# Substitutions in a nanobody directed at a thioredoxin family protein

The site on this thioredoxin family protein, from a Thermoleophilia bacterium, posed a problem of mixed chemistry. Arginines and aspartates lay close beside leucines and a phenylalanine, so a binder had to cover nonpolar surface without leaving charged groups buried and unpaired. All structures and binding outcomes were computed, and none was measured.

Target sequence: MTSLAPTHTSAPTHTSTETRTATPLLLLFGSKTSGQARRLDGFVAHVVQRRHNHGTFRYRIVDIEDRPDLFDRFHVTDVPTLLVIDDGRVQGRLVGFHQPKAVEELLTPWLH

Starting nanobody: EVQLVESGGGLVQAGGSLRLSCVASGIIISEALIAWYRQPPGNERDWVASITDGKLFYADSVKGRFTVSRDNAKNTLYLQMNSLEPEDTATYYCWDFFRDIWGQGTLVTVSS

The two are predicted to dock like this:
């Protein structure tokens, strides 16, 4: 998740800026040493793909070794934890490891 | 329109100091999650430091040498870099977590 983001591309601003600010953020709080976090990541990908919702969320993985401040900010004390943030506010939270059905239930209000 | 503009980079001798600024416009910096990152030549962008909910967070590689601070009246985030080492050579960026917006960066070169 520390993969290189381009410092720039050739440029574009985006007519989709308005849409992106409305797009909910899905955060998976994890650790490099957590197999459960990796499995939950796979479940998120599966649910999104199965429901044909590839653009519904801005999905990010937050690693405790990389951004401990975000764990503090969102009061995340357990790994893994999945958060949905919409309009700048936490709108859903799934604490701990869960099977894909629970992931789907969490995401259902935004899924098509 | 939201913009982040970094400044204060330059060439400095090892052991020296620099102070970087990140000026935000279009957002209120105390309500945003803006962090310092750096990208060493040929490498990925790495998190450096953050102020999150009034608490200070640092990557292990900079603890004790770098200090992050914020001036809310000037809508500006600062990075005070002391005891600089050649390994600190990088382009330094601000990043807005919620909006996924990067500044253009400011280059710091530390020579021996």
């Amino acid at each position: 998740m520390t993969s290189l983001a381009p410092t720039h591309t050739s440029a574009p601003t985006h007519t989709s800026t308005e849409t992106r600010t409305a797009t909910p953020l899905l955060l998976l709080f994890g650790s490099k040493t957590s197999g459960q976090a990796r499995r939950l990541d796979g479940f998120v990908a599966h649910v999104v793909q199965r429901r044909h919702n590839h653009g519904t969320f801005r999905y990010r993985i937050v690693d405790i070794e990389d951004r401990p401040d975000l764990f503090d900010r969102f009061h995340v004390t357990d790994v893994p934890t999945l958060l949905v943030i919409d309009d700048g506010r936490v709108q859903g939270r799934l604490v701990g490891f869960h099977q894909p059905k629970a992931v789907e239930e969490l995401l259902t209000p935004w899924l098509h | 329109e939201v913009q982040l503009v970094e400044s204060g980079g330059g060439l400095v001798q090892a052991g020296g100091s620099l102070r970087l600024s990140c000026v935000a416009s279009g957002i209120i910096i105390s309500e945003a999650l803006i962090a310092w990152y750096r990208q060493p030549p040929g490498n990925e962008r790495d998190w450096v430091a953050s102020i999150t909910d009034g608490k200070l967070f640092y990557a292990d590689s900079v603890k004790g040498r770098f200090t992050v601070s914020r001036d809310n009246a000037k809508n500006t985030l600062y990075l005070q870099m002391n005891s600089l080492e050649p390994e600190d050579t990088a382009t330094y960026y601000c990043w807005d977590f919620f909006r996924d917006i990067w500044g253009q960066g400011t280059l710091v070169t530390v020579s021996s």

Numbering was sequential along each chain rather than by an antibody scheme. In the starting model, the binder's CDR2 loop lay against a target helix carrying D69, D72 and R73. CDR3 reached the target's strand residues L25, R58 and R60, while framework residues Y37 and W47 met the loop around target R67. Each mutant was made from the reference, the best design up to that point, and compared with it. All substitutions were in the binder.

## K to L at position 55, D to I at position 100

This mutant was predicted to bind far less tightly than the reference. K55 in CDR2 had formed a salt bridge with target D72, and D100 in CDR3 had grazed target R60. Both substitutions put hydrocarbon where a charge had faced an opposite charge, and no reliable complex emerged.

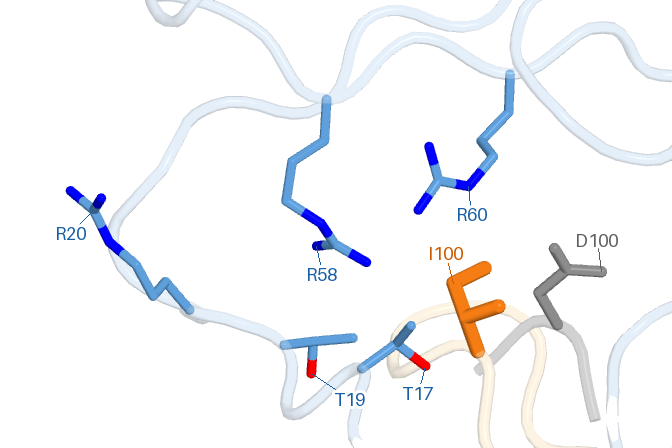
D to I at position 100 near target R58 and R60, with the old side chain gray, the new one orange and target residues blue. Throughout, dashed lines are the polar contacts of just the one model drawn; the text follows the consensus of the predictions, so the two can differ.

## L to D at position 33, R to I at position 99

Predicted binding moved sharply downward with these substitutions. In CDR1, D33 formed a salt bridge with target R73, which L33 had only brushed. In CDR3, I99 touched target T21, whereas R99 had lacked a steady partner. The binder shifted and its D53 lost the bridge to R73, so one ion pair merely replaced another.

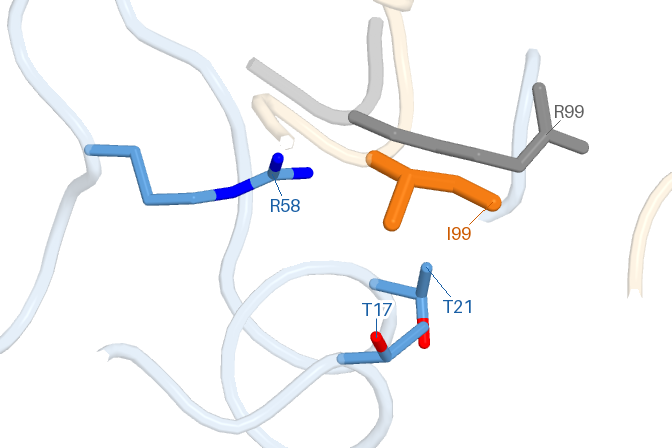
R to I at position 99, with target T17, T21 and R58.

## S to T at position 50, T to S at position 52

This mutant, modelled with the target, was seemingly a weaker binder. Both original CDR2 hydroxyls had hydrogen-bonded to target D69. T50 kept its bond, but S52 did not and only skimmed target R73. The pose changed and binder D53 lost its salt bridge, suggesting that hydroxyl placement mattered.

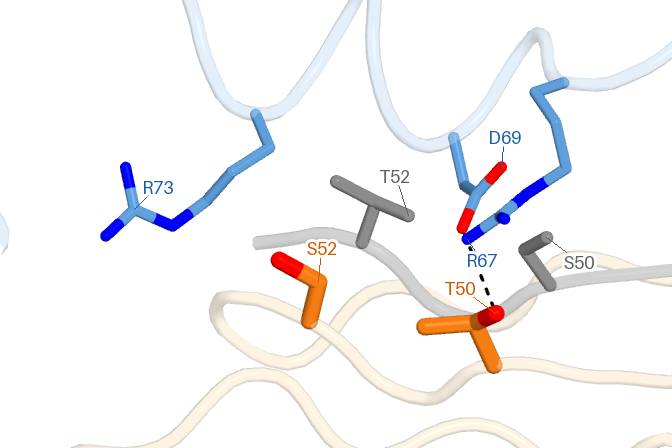
S to T at position 50 and T to S at position 52, with target R67, D69 and R73.

## K to F at position 55, F to M at position 98

Together, these substitutions were predicted to impair binding severely. F55 found no steady contact to replace the lysine's salt bridge with target D72. In CDR3, M98 kept the backbone hydrogen bond to target R58 but rested on target L25 and I85 instead of F74. Either change could have been responsible.

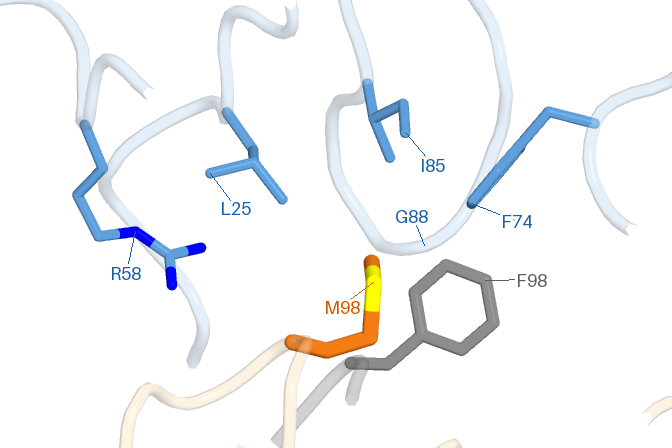
F to M at position 98, with target L25, R58, F74 and I85.

## A to V at position 35, S to L at position 50

Computed binding deteriorated greatly in this mutant. A35 in CDR1 had lain at the edge of target R67, and S50 had hydrogen-bonded to target D69. No dependable pose was obtained. Added bulk may have crowded these charged residues, and leucine could not donate the serine's hydrogen bond.

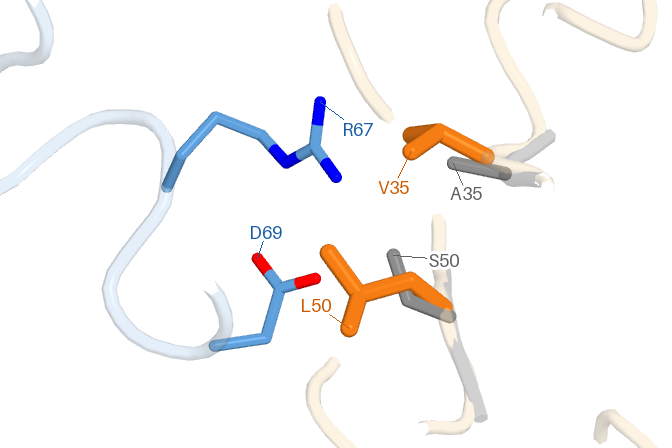
A to V at position 35 and S to L at position 50, laid onto the earlier pose, with target R67 and D69.

## D to S at position 53, F to D at position 57

The resulting nanobody was expected to bind much more weakly than the reference. D53 had paired with target R73, and F57 had covered target P68, D69 and D72. The mutant had no convincing pose, possibly because CDR2 lost a carboxylate beside an arginine and gained one beside aspartates.

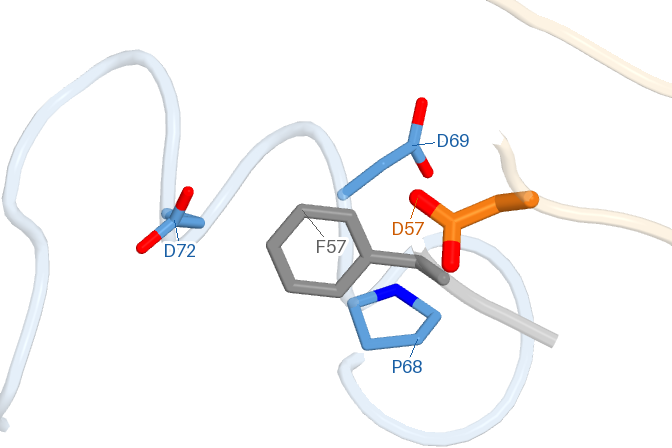
F to D at position 57, with target P68, D69 and D72.

## F to N at position 57, F to A at position 97

In the model, these substitutions drove binding steeply down. F97 in CDR3 had sat among target L25, L27, L70 and F74, and F57 had lain along the helix. Removing both rings probably gave up substantial buried surface, and the mutant could not be placed with confidence.

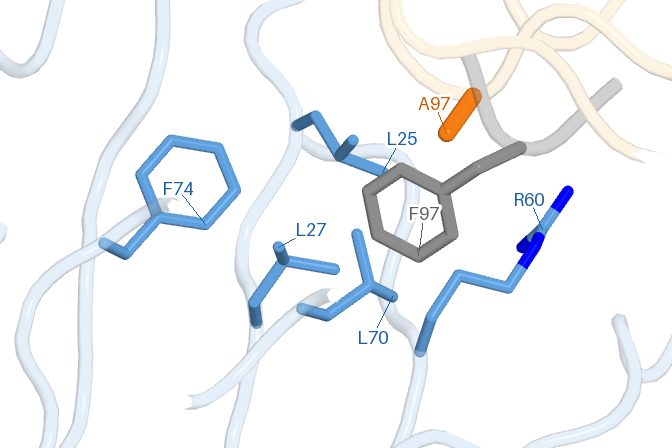
F to A at position 97, with target L25, L27, R60, L70 and F74.

## L to H at position 33, F to L at position 97

This mutant appeared a far weaker binder in the prediction. H33 gained a hydrogen bond to target D69. L97 retained target L25 and F74 but not L27 or L70, and its backbone bond moved from target R60 to R58. In the shifted pose, binder T52 lost D69 and binder D53 lost its bridge to target R73.

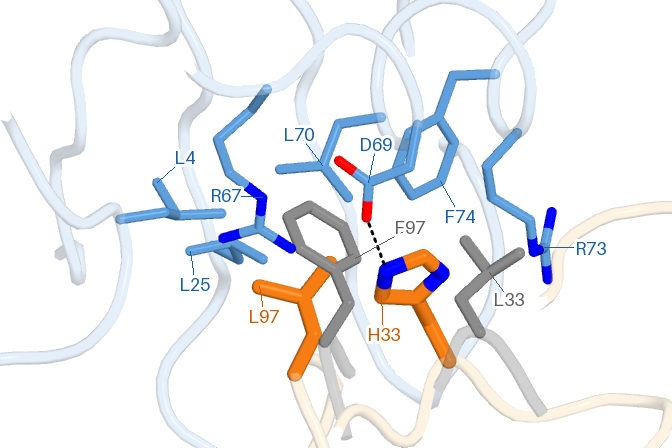
L to H at position 33 and F to L at position 97, with target L25, D69, L70, R73 and F74.

## T to I at position 52, D to L at position 100

These substitutions were predicted to weaken binding greatly. Isoleucine removed the hydroxyl that had bonded to target D69, and leucine removed the negative charge near target R60. The mutant yielded no trustworthy complex, so its own contacts could not be assessed.

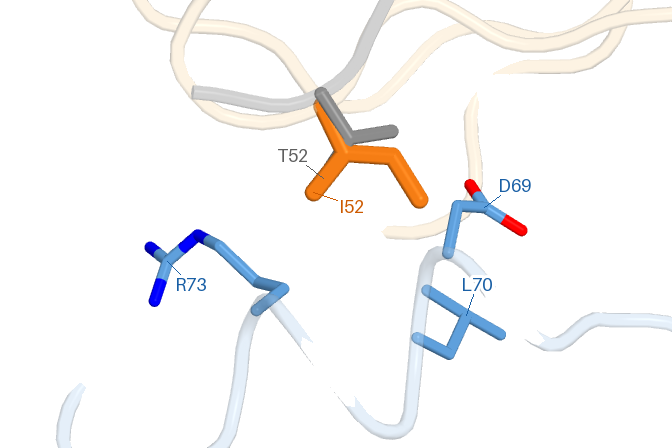
T to I at position 52, laid onto the earlier pose, with target D69, L70 and R73.

## F to Y at position 57, D to E at position 100

Predicted binding improved over the reference. Y57 still lay on target D69 and D72 and added a hydrogen bond to D72. The longer E100 formed salt bridges with target R58 and R60, where aspartate had scarcely reached R60. These gains apparently outweighed losses in the shifted pose, including binder K55's salt bridge. Both substitutions were carried forward in the new reference.

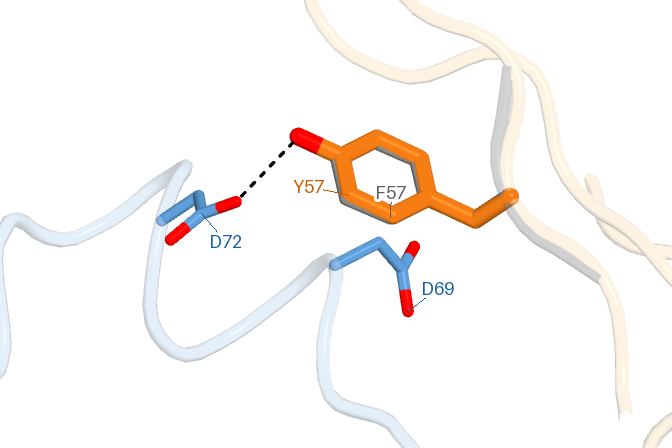
F to Y at position 57, with the old binder laid onto the new pose, beside target D69 and D72.

## S to T at position 50, E to D at position 100

This mutant was computed to bind far less tightly than the new reference. T50 kept the hydrogen bond to target D69, but binder T52 lost its own as the pose moved. D100 bridged to target R60 but no longer to R58. Shorter reach was a plausible cause, although T50 had also appeared in an earlier mutant predicted to be weaker.

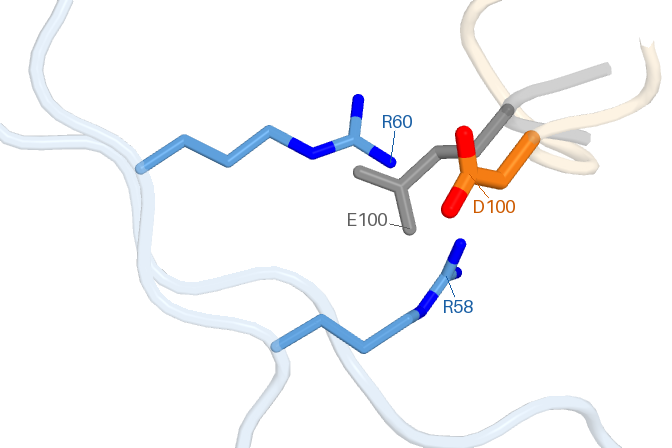
E to D at position 100, with target R58 and R60.

## D to T at position 53, R to N at position 99

Modelled binding fell sharply after these substitutions. T53 touched target R73 but could not reproduce the aspartate's salt bridge. N99 contacted target R20 in place of T19, and the binder shifted. The lost ion pair was the likelier explanation, though it was not isolated.

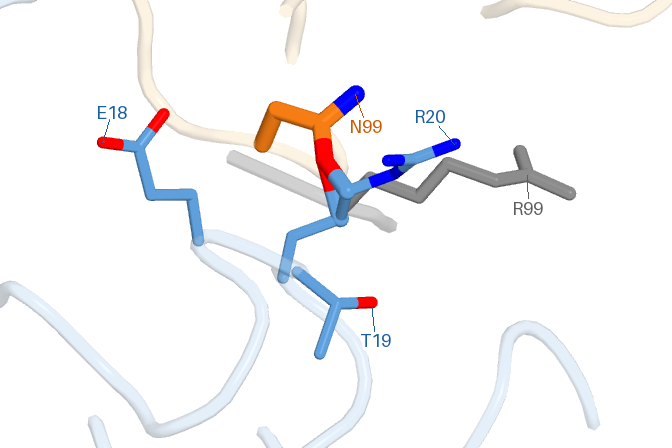
R to N at position 99, with target E18, T19 and R20.

## S to I at position 50, F to Y at position 97

The modelled mutant was seemingly a much weaker binder. I50 could not make the serine's hydrogen bond to target D69. Y97 added a hydroxyl to a ring that had been surrounded by target L4, L25, L27, L70 and F74. No credible pose remained to distinguish the two effects.

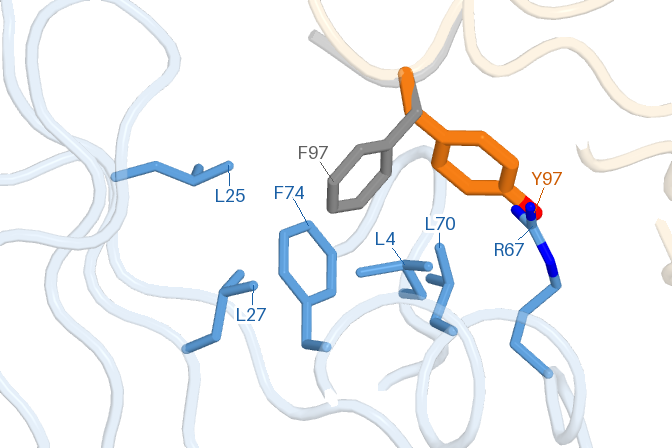
F to Y at position 97, laid onto the earlier pose, with target L25, L27, L70 and F74.

## Y to K at position 57, R to Q at position 99

These substitutions were expected to impair binding. K57 kept contact with target D69 and D72, exchanging the tyrosine's hydrogen bond for a salt bridge to D72. Q99 left target T19 and only grazed R20 and T21, while binder T52 lost its bond to D69. The new ion pair was apparently insufficient compensation.

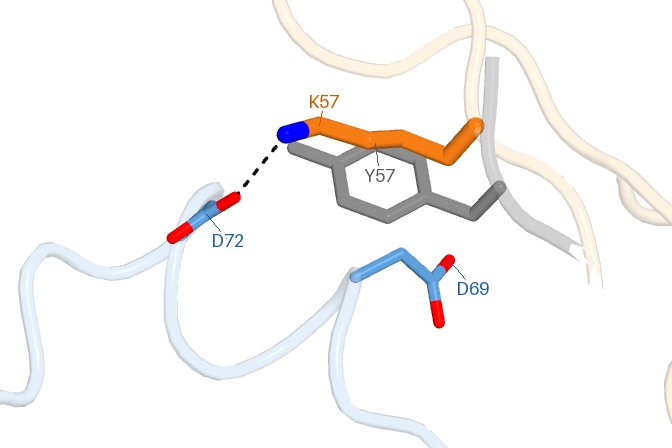
Y to K at position 57, with target D69 and D72.

## Y to M at position 57, F to D at position 97

Computed binding rose above that of the reference. M57 stayed on target D69 and D72 without the tyrosine's hydrogen bond. D97 gave up the phenylalanine's nonpolar contacts except target L70, but formed salt bridges with target R60 and R67 and a backbone bond to R60. As the pose shifted, binder L33 settled on L70 and binder T52 released D69. Pairing the arginines may have repaid the lost packing, and this mutant became the reference.

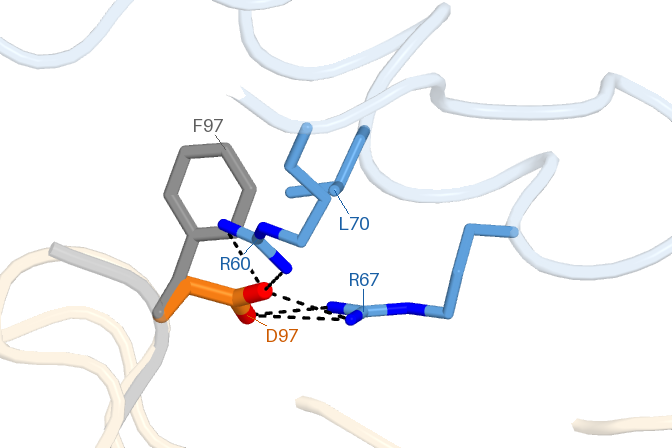
F to D at position 97, with the old binder laid onto the new pose, beside target R60, R67 and L70.

## T to I at position 52, D to S at position 97

This mutant was predicted to bind much less tightly than the reference. S97 lacked the charge that had engaged target R60 and R67, and I52 added bulk where threonine had rested on target R73. Its pose was unresolved, as in the earlier mutant containing I52, so the lost charge could not be singled out.

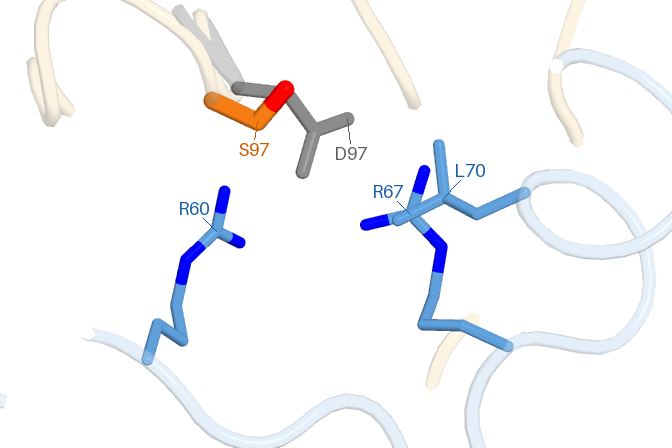
D to S at position 97, laid onto the earlier pose, with target R60, R67 and L70.

## L to I at position 33, F to Q at position 98

According to the model, binding dropped steeply with these substitutions. I33 kept target F74 but lost L70. Q98 preserved the backbone bond to target R58 but none of the ring's packing on target F74, I85 and G88. The binder shifted, and reduced nonpolar coverage plausibly explained the decline.

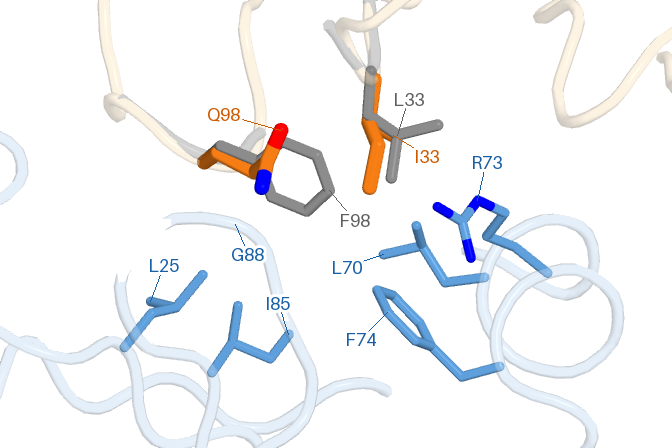
L to I at position 33 and F to Q at position 98, with the old binder laid onto the new pose, beside target L70, F74, I85 and G88.

## K to Y at position 55, D to Q at position 97

This mutant was seemingly a far weaker binder in the model. In the reference, K55 had paired with target D72, and D97 with target R60 and R67. The neutral replacements could offer hydrogen bonds but no salt bridges, and no well-defined complex was found.

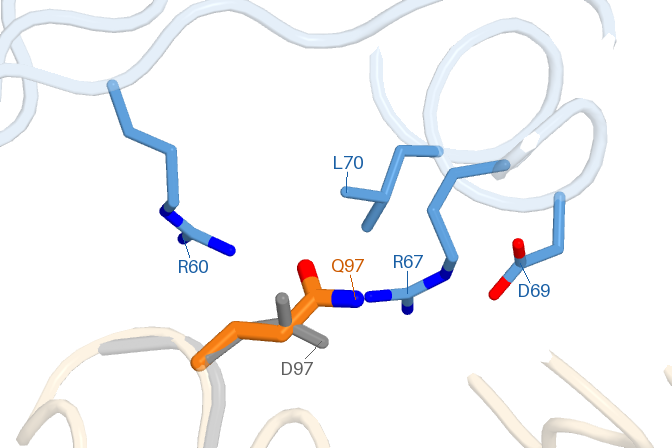
D to Q at position 97, laid onto the earlier pose, with target R60, R67, D69 and L70.

## T to V at position 52, D to E at position 97

These substitutions were predicted to reduce binding. E97 reproduced the aspartate's contacts with target R60, R67 and L70, and V52 touched target D69 as well as R73. Binder L33, however, lost its packing on target L70 and F74. The contacts did not reveal which substitution was responsible.

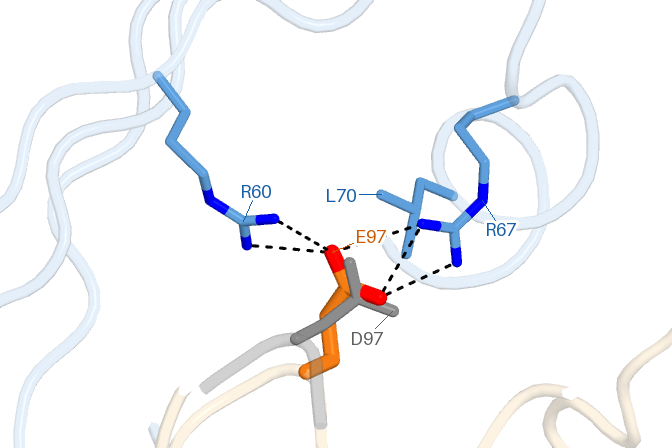
D to E at position 97, with target R60, R67 and L70.

## Final design and requirements of the site

The best design combined F to M at position 57, F to D at position 97 and D to E at position 100. It had a confidently modelled interface and was predicted to bind far better than the starting nanobody.

Final nanobody: EVQLVESGGGLVQAGGSLRLSCVASGIIISEALIAWYRQPPGNERDWVASITDGKLMYADSVKGRFTVSRDNAKNTLYLQMNSLEPEDTATYYCWDDFREIWGQGTLVTVSS

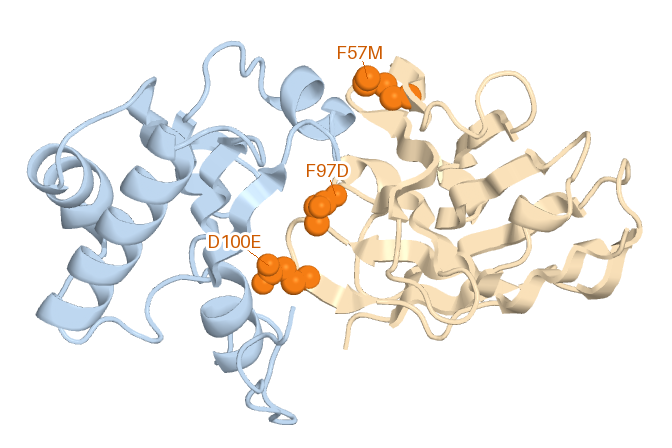
The final complex, with the target pale blue, the binder pale orange and side chains that differ from the start as orange spheres.

Because substitutions came in pairs, preferences at single positions remained inferences. The predictions favored charges matched to their target partners: binder D97 to R60 and R67, E100 to R60, D53 to R73, and K55 to D72. They also favored a small hydroxyl, binder S50, at target D69, and retention of binder T52 against R73.

Around these polar contacts, the favored arrangement placed binder L33 on target L70 and F74, and binder F98 on target F74, I85 and G88. An uncharged, sizeable side chain at binder position 57, finally methionine, covered target D69 and D72. The unchanged binder residues Y37, W47 and W95 supported the interface at target R67, P68 and R60.

The predictions disfavored mutants that neutralized the paired charges, enlarged positions 50 or 52, replaced F98, or put an acid at position 57 beside the target's aspartates. A new salt bridge or hydrogen bond was not sufficient in itself, since several arrived in mutants that lost established contacts and were predicted to bind less well.